# An antibody Fv against the strands of an S26 signal peptidase

Let's begin with the surface that the antibody covered. The target was an S26 family signal peptidase from Actinomycetota, and the site was built mostly from beta strands, with some adjoining loops and a little helix. It presented aromatic and aliphatic side chains along with several lysines and an arginine.

This was the target sequence: MRRMHFKAVELRGDSMAPTYNEGDWLLFIGLPANVKSLLGKVILIQRASGAGSDFLQIKRAIRIDGANIWVEGDNKESSTDSRSWGAISSDEIIGKLLFRYRKGPRR

And this was the starting Fv: VH: QVELVQSGAEVKKPGESLKISCKGSGYTYGILVLGWVRQAPGKGLEWMGIIIIQFGDARYSPSFQGQVTISADKSISTAYLQWSSLKASDTAMYYCATLPFDPNGRNYWGQGTLVTVSS VL: DIALTQPASVSGSPGQSITISCTGTSSADIDWDLLSWYQQHPGKAPKLMIYDVSNRPSGVSNRFSGSKSGNTASLTISGLQAEDEADYYCSSYDSSIKNYVFGGGTKLTVL

Structure prediction before any mutation:
């Protein structure tokens, strides 16, 4: 079931640079049931199948095939994504990005 | 449940400043996202911008960027809409509202604040 | 600079069904999954009738339904009643301006 709420997330790491950078604050909205609308959107995911860790990641949906979503970070050299794991399940998607509401400090 | 109560009607002259308020109560969520909506007499609804109360950062529609200030005081769950120098064209009804993304489709509107700017 | 286009007016007789359209302009990047419909009676604040395309908030009559196809969303009101006479606005997020927008509004007259 899709959750109808907002989630604010502070971005850690460089996987979406330079589009979004470490320290940026992003506002996500919970997903509608139709995952096809996510194509090209930045999404918030939680990898249930990660190596014993369960953490939030931010990626762009590149291809969608049914419930299988191919995701990549915008910073291809600094992102571990579907190029390593294959497509993710739609069940791993928490929400989609609305906008960055606060830029982080730049170092 | 959320209730939004706005400050009362205002009658002002061009060039005067104004700050109107929208106080939220009864919410239990971790964050509250509010928008300000303008409706000029006889006209439609316009989103002016939105704010996340807990963080205080506002995002403006292009038509209103630089024309108004949207701010918040999270300690009293209150959002503000502010003009440094009012114009006659600012005469309108101003609503605050939650975005319609609550799990049960709950959407709350303030009662509106009528602002009249005339010589 | 309208991102969402609606007919200026529609009308119907009591008991009939009517549909109000909401179409994105070419310059807009509308999030159709977030499309909502609001009803406004004169002198009153707007009331949410439909959210996320087709969902009704608690307390909204099942005579109100929503749908989308392509670049257009639709609000359908069946079994028209005099109280349905109001202005209706579509609204959603427009990523081209990174903010929410309203359609221009539609005045519904019940004859």
């Amino acid at each position: 079931m899709r959750r109808m709420h907002f989630k604010a997330v502070e971005l850690r790491g460089d996987s979406m640079a330079p589009t979004y950078n470490e320290g940026d604050w992003l506002l996500f909205i919970g997903l509608p049931a139709n995952v096809k609308s996510l194509l090209g959107k930045v999404i918030l995911i939680q990898r249930a199948s990660g190596a014993g860790s369960d953490f939030l990641q931010i990626k762009r949906a590149i291809r969608i095939d049914g419930a299988n979503i191919w995701v990549e970070g915008d910073n291809k050299e600094s992102s571990t994504d579907s190029r390593s794991w294959g497509a993710i399940s739609s069940d791993e998607i928490i929400g989609k990005l609305l906008f960055r509401y606060r830029k982080g400090p730049r170092r | 449940q959320v209730e939004l109560v706005q400050s009362g009607a205002e009658v002002k002259k061009p060039g005067e400043s104004l700050k109107i308020s929208c106080k939220g109560s009864g919410y239990t969520y971790g964050i509250l996202v509010l928008g300000w909506v303008r409706q000029a007499p006889g006209k439609g609804l316009e989103w002016m911008g939105i704010i996340i109360i807990q963080f205080g950062d506002a995002r403006y529609s292009p038509s209103f960027q630089g024309q108004v200030t949207i701010s918040a005081d999270k300690s009293i769950s209150t959002a503000y809409l502010q003009w440094s120098s009012l114009k006659a064209s600012d005469t309108a009804m101003y609503y605050c509202a939650t975005l319609p993304f609550d799990p049960n489709g709950r959407n709350y509107w303030g009662q509106g604040t009528l602002v009249t700017v005339s010589s | 600079d309208i991102a969402l286009t609606q007919p200026a007016s529609v009308s119907g007789s009591p008991g009939q069904s009517i549909t109000i359209s909401c179409t994105g302009t070419s310059s807009a990047d509308i999030d159709w999954d977030l499309l909502s419909w609001y009803q406004q009676h004169p002198g009153k604040a707007p009331k949410l009738m439909i959210y996320d395309v087709s969902n009704r908030p608690s307390g909204v009559s099942n005579r109100f339904s929503g749908s989308k196809s392509g670049n257009t969303a639709s609000l359908t009101i069946s079994g028209l009643q005099a109280e349905d006479e109001a202005d209706y606005y579509c609204s959603s997020y427009d990523s081209s301006i990174k903010n929410y927008v309203f359609g221009g509004g539609t005045k519904l007259t019940v004859l």

Every structure here was modelled, and every verdict on binding came from calculation, not from experiment. Positions are numbered sequentially along each chain, without an antibody numbering scheme. We'll compare each design with the parent, meaning the best design up to that point.

## The VL loops and their VH neighbours

The first design changed S to Y at position 95 of VL, in CDR-L3, and it was predicted to boost binding. The serine had made no lasting contact, whereas the tyrosine lay against target K41. An aromatic ring can rest along the long carbon stem of a lysine, which plausibly outweighed the loss of a hydrogen bond from VH R59 to the backbone of target R100. This design became the parent.

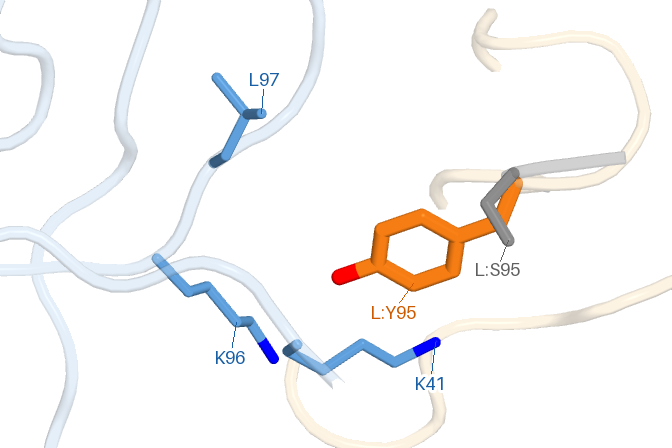
S to Y at VL position 95 with target K41, K96 and L97, showing the old side chain in gray, the new one in orange and target residues in blue. Dashes in these pictures mark polar contacts in a single prediction; only those that persist from model to model count as bonds in the text.

Next came I to H at position 31 of VH, in CDR-H1, with D to I at position 29 of VL, in CDR-L1. The pair was predicted to weaken binding. The VH isoleucine had rested on target A8, but histidine only grazed target F6 and A8, and the VL substitution removed a salt bridge to target K41. VH F55 picked up a contact with target W25, apparently too little to compensate. Either substitution could have been responsible, and neither was kept.

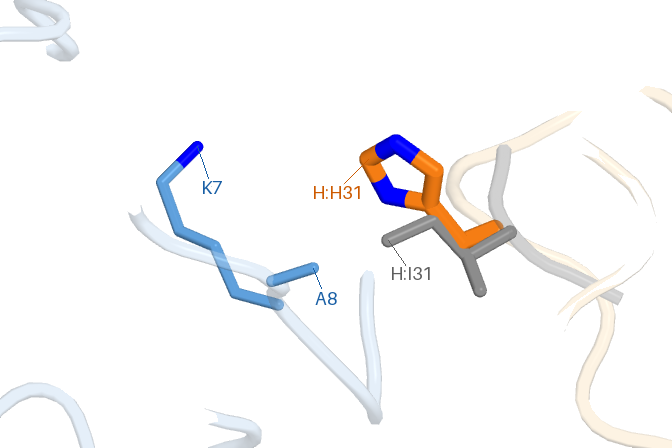
I to H at VH position 31, with target K7 and A8.

What about D to Y at position 33 of VL, in CDR-L1, together with D to H at position 52 of VL, in CDR-L2? That was a far poorer predicted binder. In the parent, VL D33 had hydrogen-bonded to target S37 and paired with target K96, while VL D52 merely brushed target H5. The new design could not be placed reliably on the target, so there were no new contacts to read. The better-connected D33 was the likelier loss, although the pairing left that unproven.

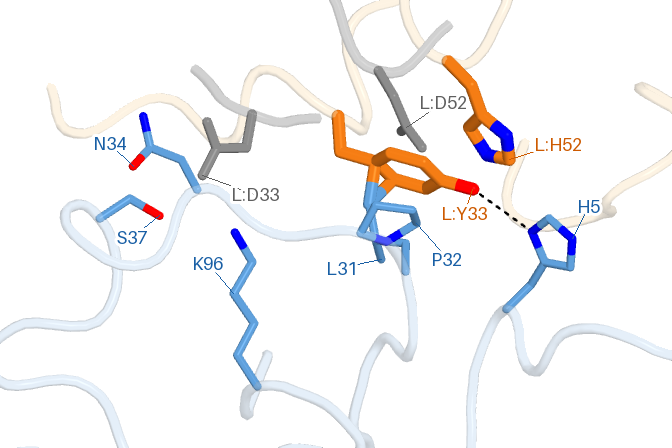
D to Y at VL position 33 and D to H at VL position 52, with target H5, L31, P32, N34, S37 and K96.

Over in CDR-H3, F to M at position 101 of VH was predicted to be neutral. Phenylalanine had touched target H5 and F6. Methionine kept only F6, while VH F55 gained packing against target R102. A flexible hydrophobic side chain seemed an adequate stand-in for the ring, but the parent stayed as it was.

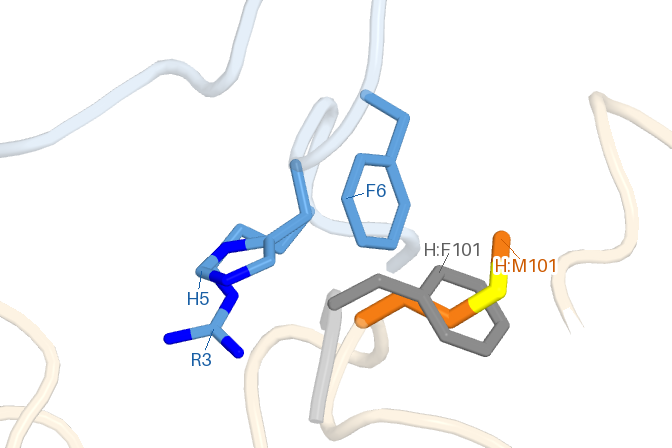
F to M at VH position 101, with target R3, H5 and F6.

Combining G to S at position 30 of VH, in CDR-H1, with D to K at position 29 of VL left predicted binding about the same. The glycine had only skimmed target M4, and neither new residue held a steady contact. Notice that the salt bridge to target K41 disappeared again, this time with the binder's charge reversed. That suggested the bridge was dispensable, and it pointed tentatively to the VH histidine as the trouble in the earlier pair. Neither substitution was carried forward.

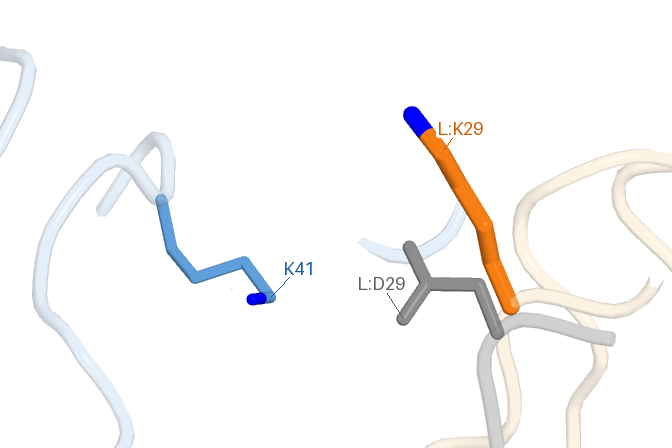
D to K at VL position 29, with target K41.

Further along CDR-L1, L to M at position 34 of VL made no appreciable difference to predicted binding. Both side chains sat against target I29, and the longer methionine also reached target K96. The extra contact apparently added little, and leucine remained.

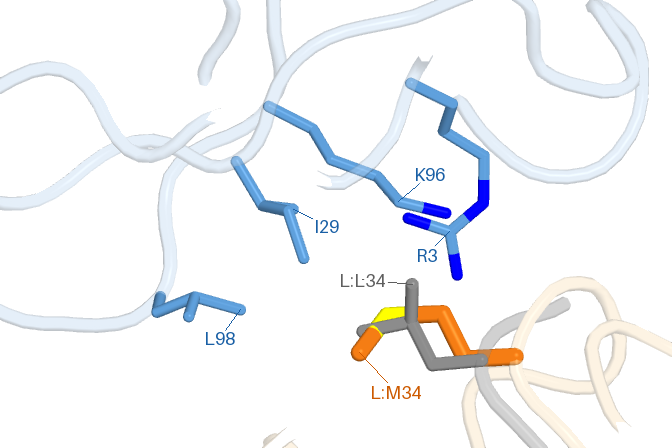
L to M at VL position 34, with target R3, I29, K96 and L98.

## The target stretch from L98 to R102

One design paired V to W at position 33 of VH, in CDR-H1, with D to W at position 57 of VH, in CDR-H2. It was predicted to be neutral, though a great deal moved. Where valine had touched only target F6, tryptophan also reached L27, F99 and Y101. The other tryptophan stayed on target Y101 and exchanged the salt bridge to target R102 for packing against R102 and W25. VH F101 also spread onto target L27, I29 and L98.

Against those gains, VH I31 left target A8, VH I52 left target L27, and VH F55 lost its backbone hydrogen bond to target R102. The big rings seemed to displace about as much as they supplied, and they were not retained.

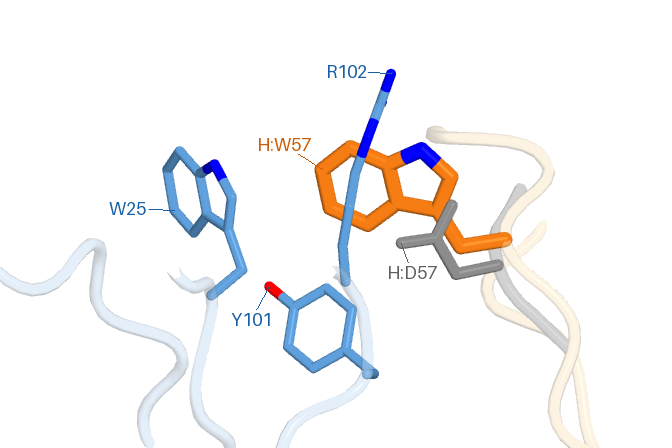
D to W at VH position 57, with target W25, Y101 and R102.

Also in CDR-H2, F to A at position 55 of VH was predicted to strengthen binding. Alanine gave up the contact with target A8 but kept both the packing on target Y101 and the backbone hydrogen bond to target R102. Meanwhile, VH R59 regained its hydrogen bond to the backbone of target R100. Perhaps the smaller side chain let the loop settle more comfortably along this stretch. The alanine joined VL Y95 in the parent.

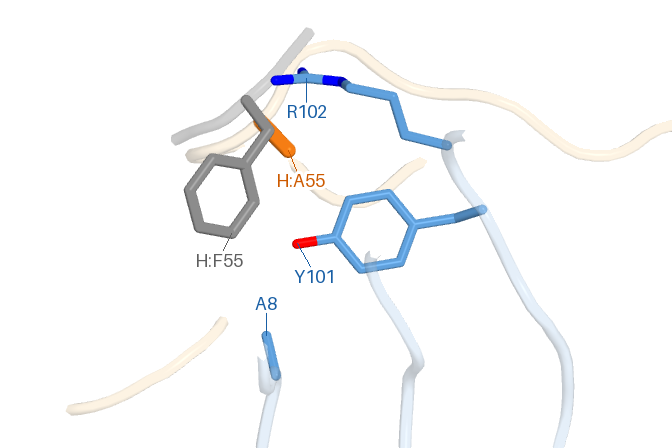
F to A at VH position 55, with target A8, Y101 and R102.

Back in CDR-L3, Y to N at position 93 of VL was predicted to diminish binding. Tyrosine had done two jobs, hydrogen-bonding to the backbone of target L98 and packing against target L98 and F99. Asparagine retained only the L98 packing, probably because it was too short for the rest. VH R59 also lost its bond to target R100, and new packing by VH D57, VH R59 and VL L34 did not make up the difference. The tyrosine stayed.

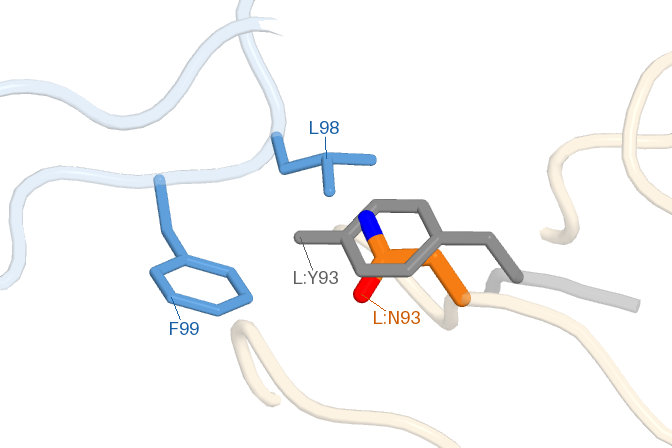
Y to N at VL position 93, with target L98 and F99.

## CDR-H3 and target F6

Within CDR-H3, L to Y at position 99 and D to S at position 102 of VH were together predicted to be neutral. Leucine had sat against target F6, which tyrosine only grazed, and serine lost the aspartate's faint touch on target M4. The surroundings adjusted: VH P100 met target F6, VH P103 met target H5, and VL L34 met target K96. However, VH R59 lost its bond to target R100, and VL K98 came away from target F99. These shifts appeared to cancel, and the parent was unchanged.

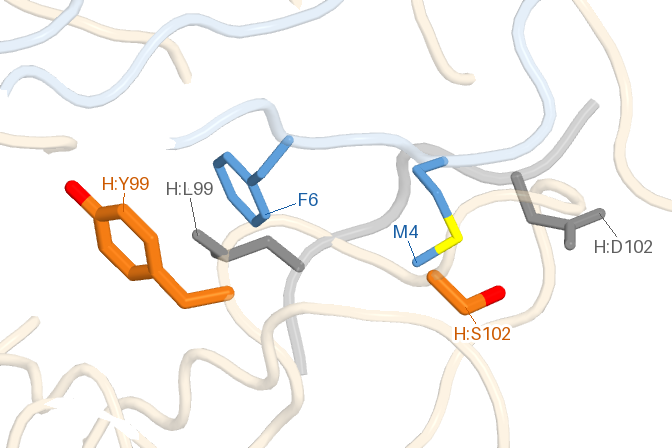
L to Y at VH position 99 and D to S at VH position 102, with target M4 and F6.

In the same loop, L to I at position 99 and F to R at position 101 of VH gave a better predicted binder. Isoleucine preserved the contact with target F6. Phenylalanine had touched only F6 in this parent, whereas arginine lay across target H5, F6 and I29. Remember that arginine has a long stem and a flat head, both useful for packing. That broader coverage may have outweighed the lost bond between VH R59 and target R100, but neither substitution was tested alone. Both went forward.

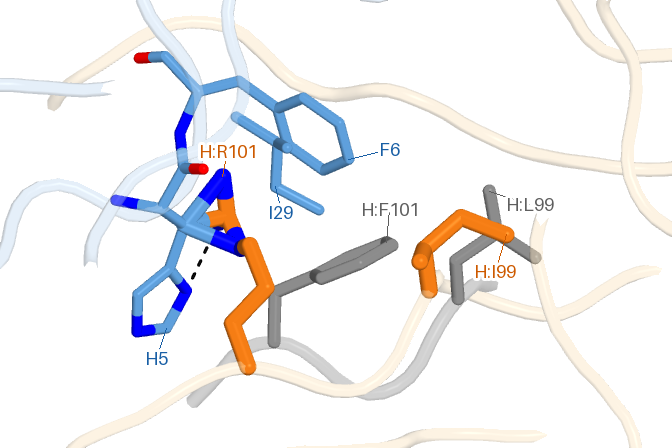
L to I at VH position 99 and F to R at VH position 101, with target H5, F6 and I29.

## The target's basic residues and the hydrophobic strands

Now consider I to W at position 52 of VH, in CDR-H2, with Y to E at position 95 of VL. This pair was predicted to be strongly deleterious. Isoleucine had fitted against target L27 and Y101, and tyrosine against target K41. With both replaced, no trustworthy arrangement of the complex emerged. Tryptophan may have crowded the strands, or glutamate may have been a poor replacement for the ring, but there were no contacts to settle the matter.

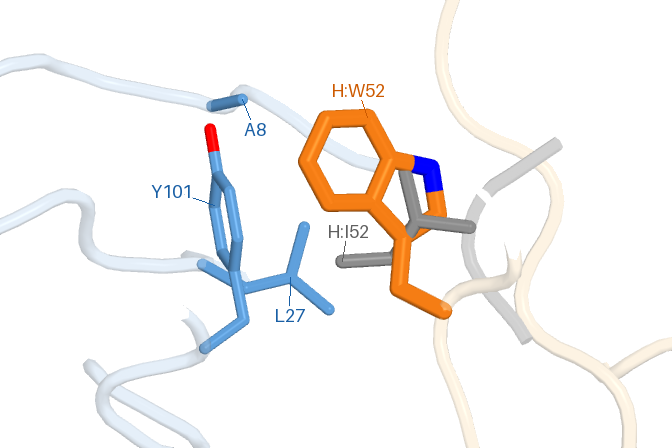
I to W at VH position 52, with target A8, L27 and Y101.

In CDR-L1, D to E at position 31 of VL was predicted to weaken binding. Glutamate kept the salt bridge to target K96 and even added packing there, so the local contacts did not explain the result. Elsewhere, VH R101 came close to target R3, and repulsion between those positive charges may have contributed. The aspartate was retained.

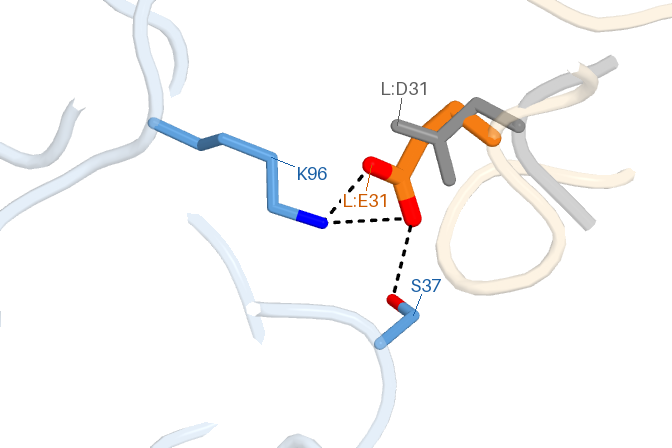
D to E at VL position 31, with target S37 and K96.

Y to L at position 93 of VL produced a poorer predicted binder. Like asparagine, leucine still touched target L98 but lost the hydrogen bond to its backbone and the contact with target F99. A polar and a hydrophobic replacement had now fallen short in the same way, suggesting that this position needed tyrosine's combination of reach, ring and hydroxyl.

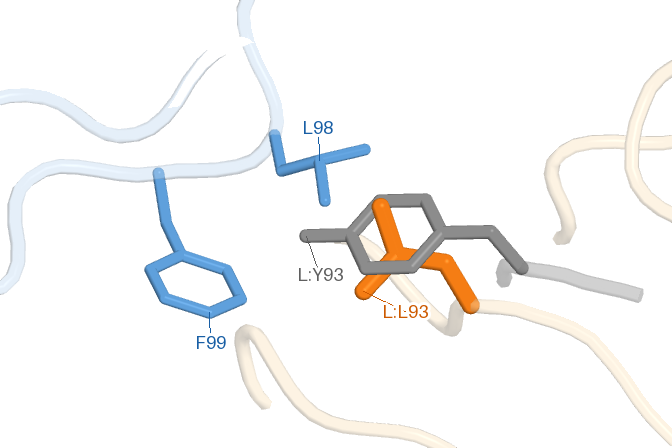
Y to L at VL position 93, with target L98 and F99.

In CDR-H2, D to A at position 57 of VH was predicted to be beneficial. Alanine stayed against target Y101 but gave up the salt bridge to target R102, and VH A55 lost its backbone hydrogen bond to that same arginine. Those losses did not explain a gain. One possibility was that stripping water from the aspartate had cost more than the bridge repaid. The substitution was kept.

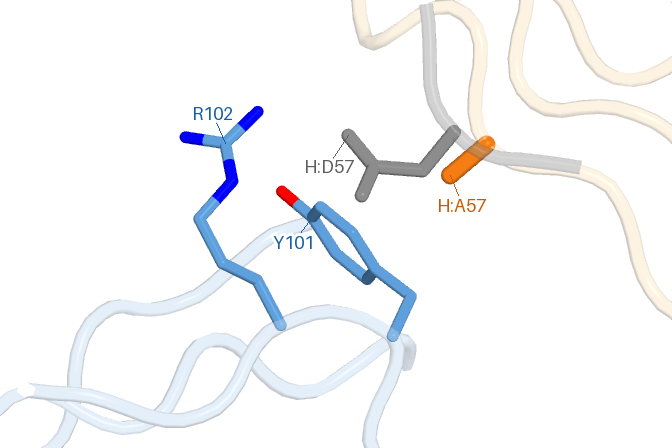
D to A at VH position 57, with target Y101 and R102.

## The interface as a whole

That design was the best of the series and a far better predicted binder than the start. It carried VL Y95 together with VH A55, A57, I99 and R101, and its interface was modelled with confidence.

This was its sequence: VH: QVELVQSGAEVKKPGESLKISCKGSGYTYGILVLGWVRQAPGKGLEWMGIIIIQAGAARYSPSFQGQVTISADKSISTAYLQWSSLKASDTAMYYCATIPRDPNGRNYWGQGTLVTVSS VL: DIALTQPASVSGSPGQSITISCTGTSSADIDWDLLSWYQQHPGKAPKLMIYDVSNRPSGVSNRFSGSKSGNTASLTISGLQAEDEADYYCSSYDYSIKNYVFGGGTKLTVL

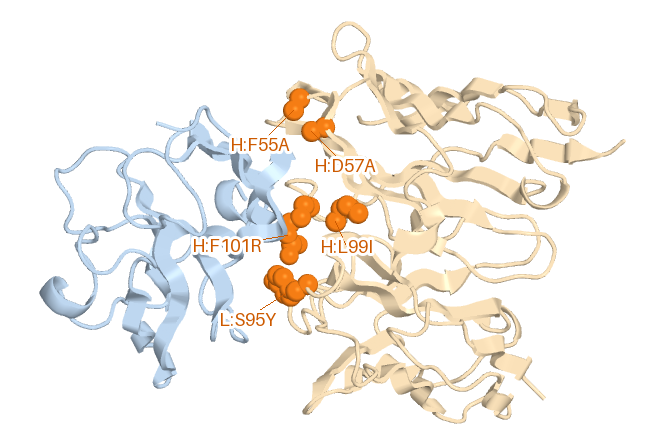
The whole final complex, with the target in pale blue, the binder in pale orange and the side chains that differ from the start as orange spheres.

So what did this target want? The predictions favored moderately sized hydrophobic side chains over its strands: VH I31, V33 and I99 on target F6, VH I50 on target F99, VH I52 on target L27 and Y101, and VL L34 on target I29. Paired with VH I99, they favored the long VH R101, which in the final model covered target M4, F6 and I29 and hydrogen-bonded to the backbone of target G30. Beside target Y101, they preferred small residues at VH positions 55 and 57.

In VL, they favored tyrosine at position 93 for the backbone of target L98, tyrosine at position 95 against target K41, and aspartates at positions 31 and, less certainly, 33 facing target K96. They argued against shortening VL Y93, lengthening VL D31, or repeating the pairs that put bulky rings at VL position 33 or VH position 52, or histidine at VH position 31. And they did not reward every charge pair, since the bridges to target K41 and R102 both appeared expendable.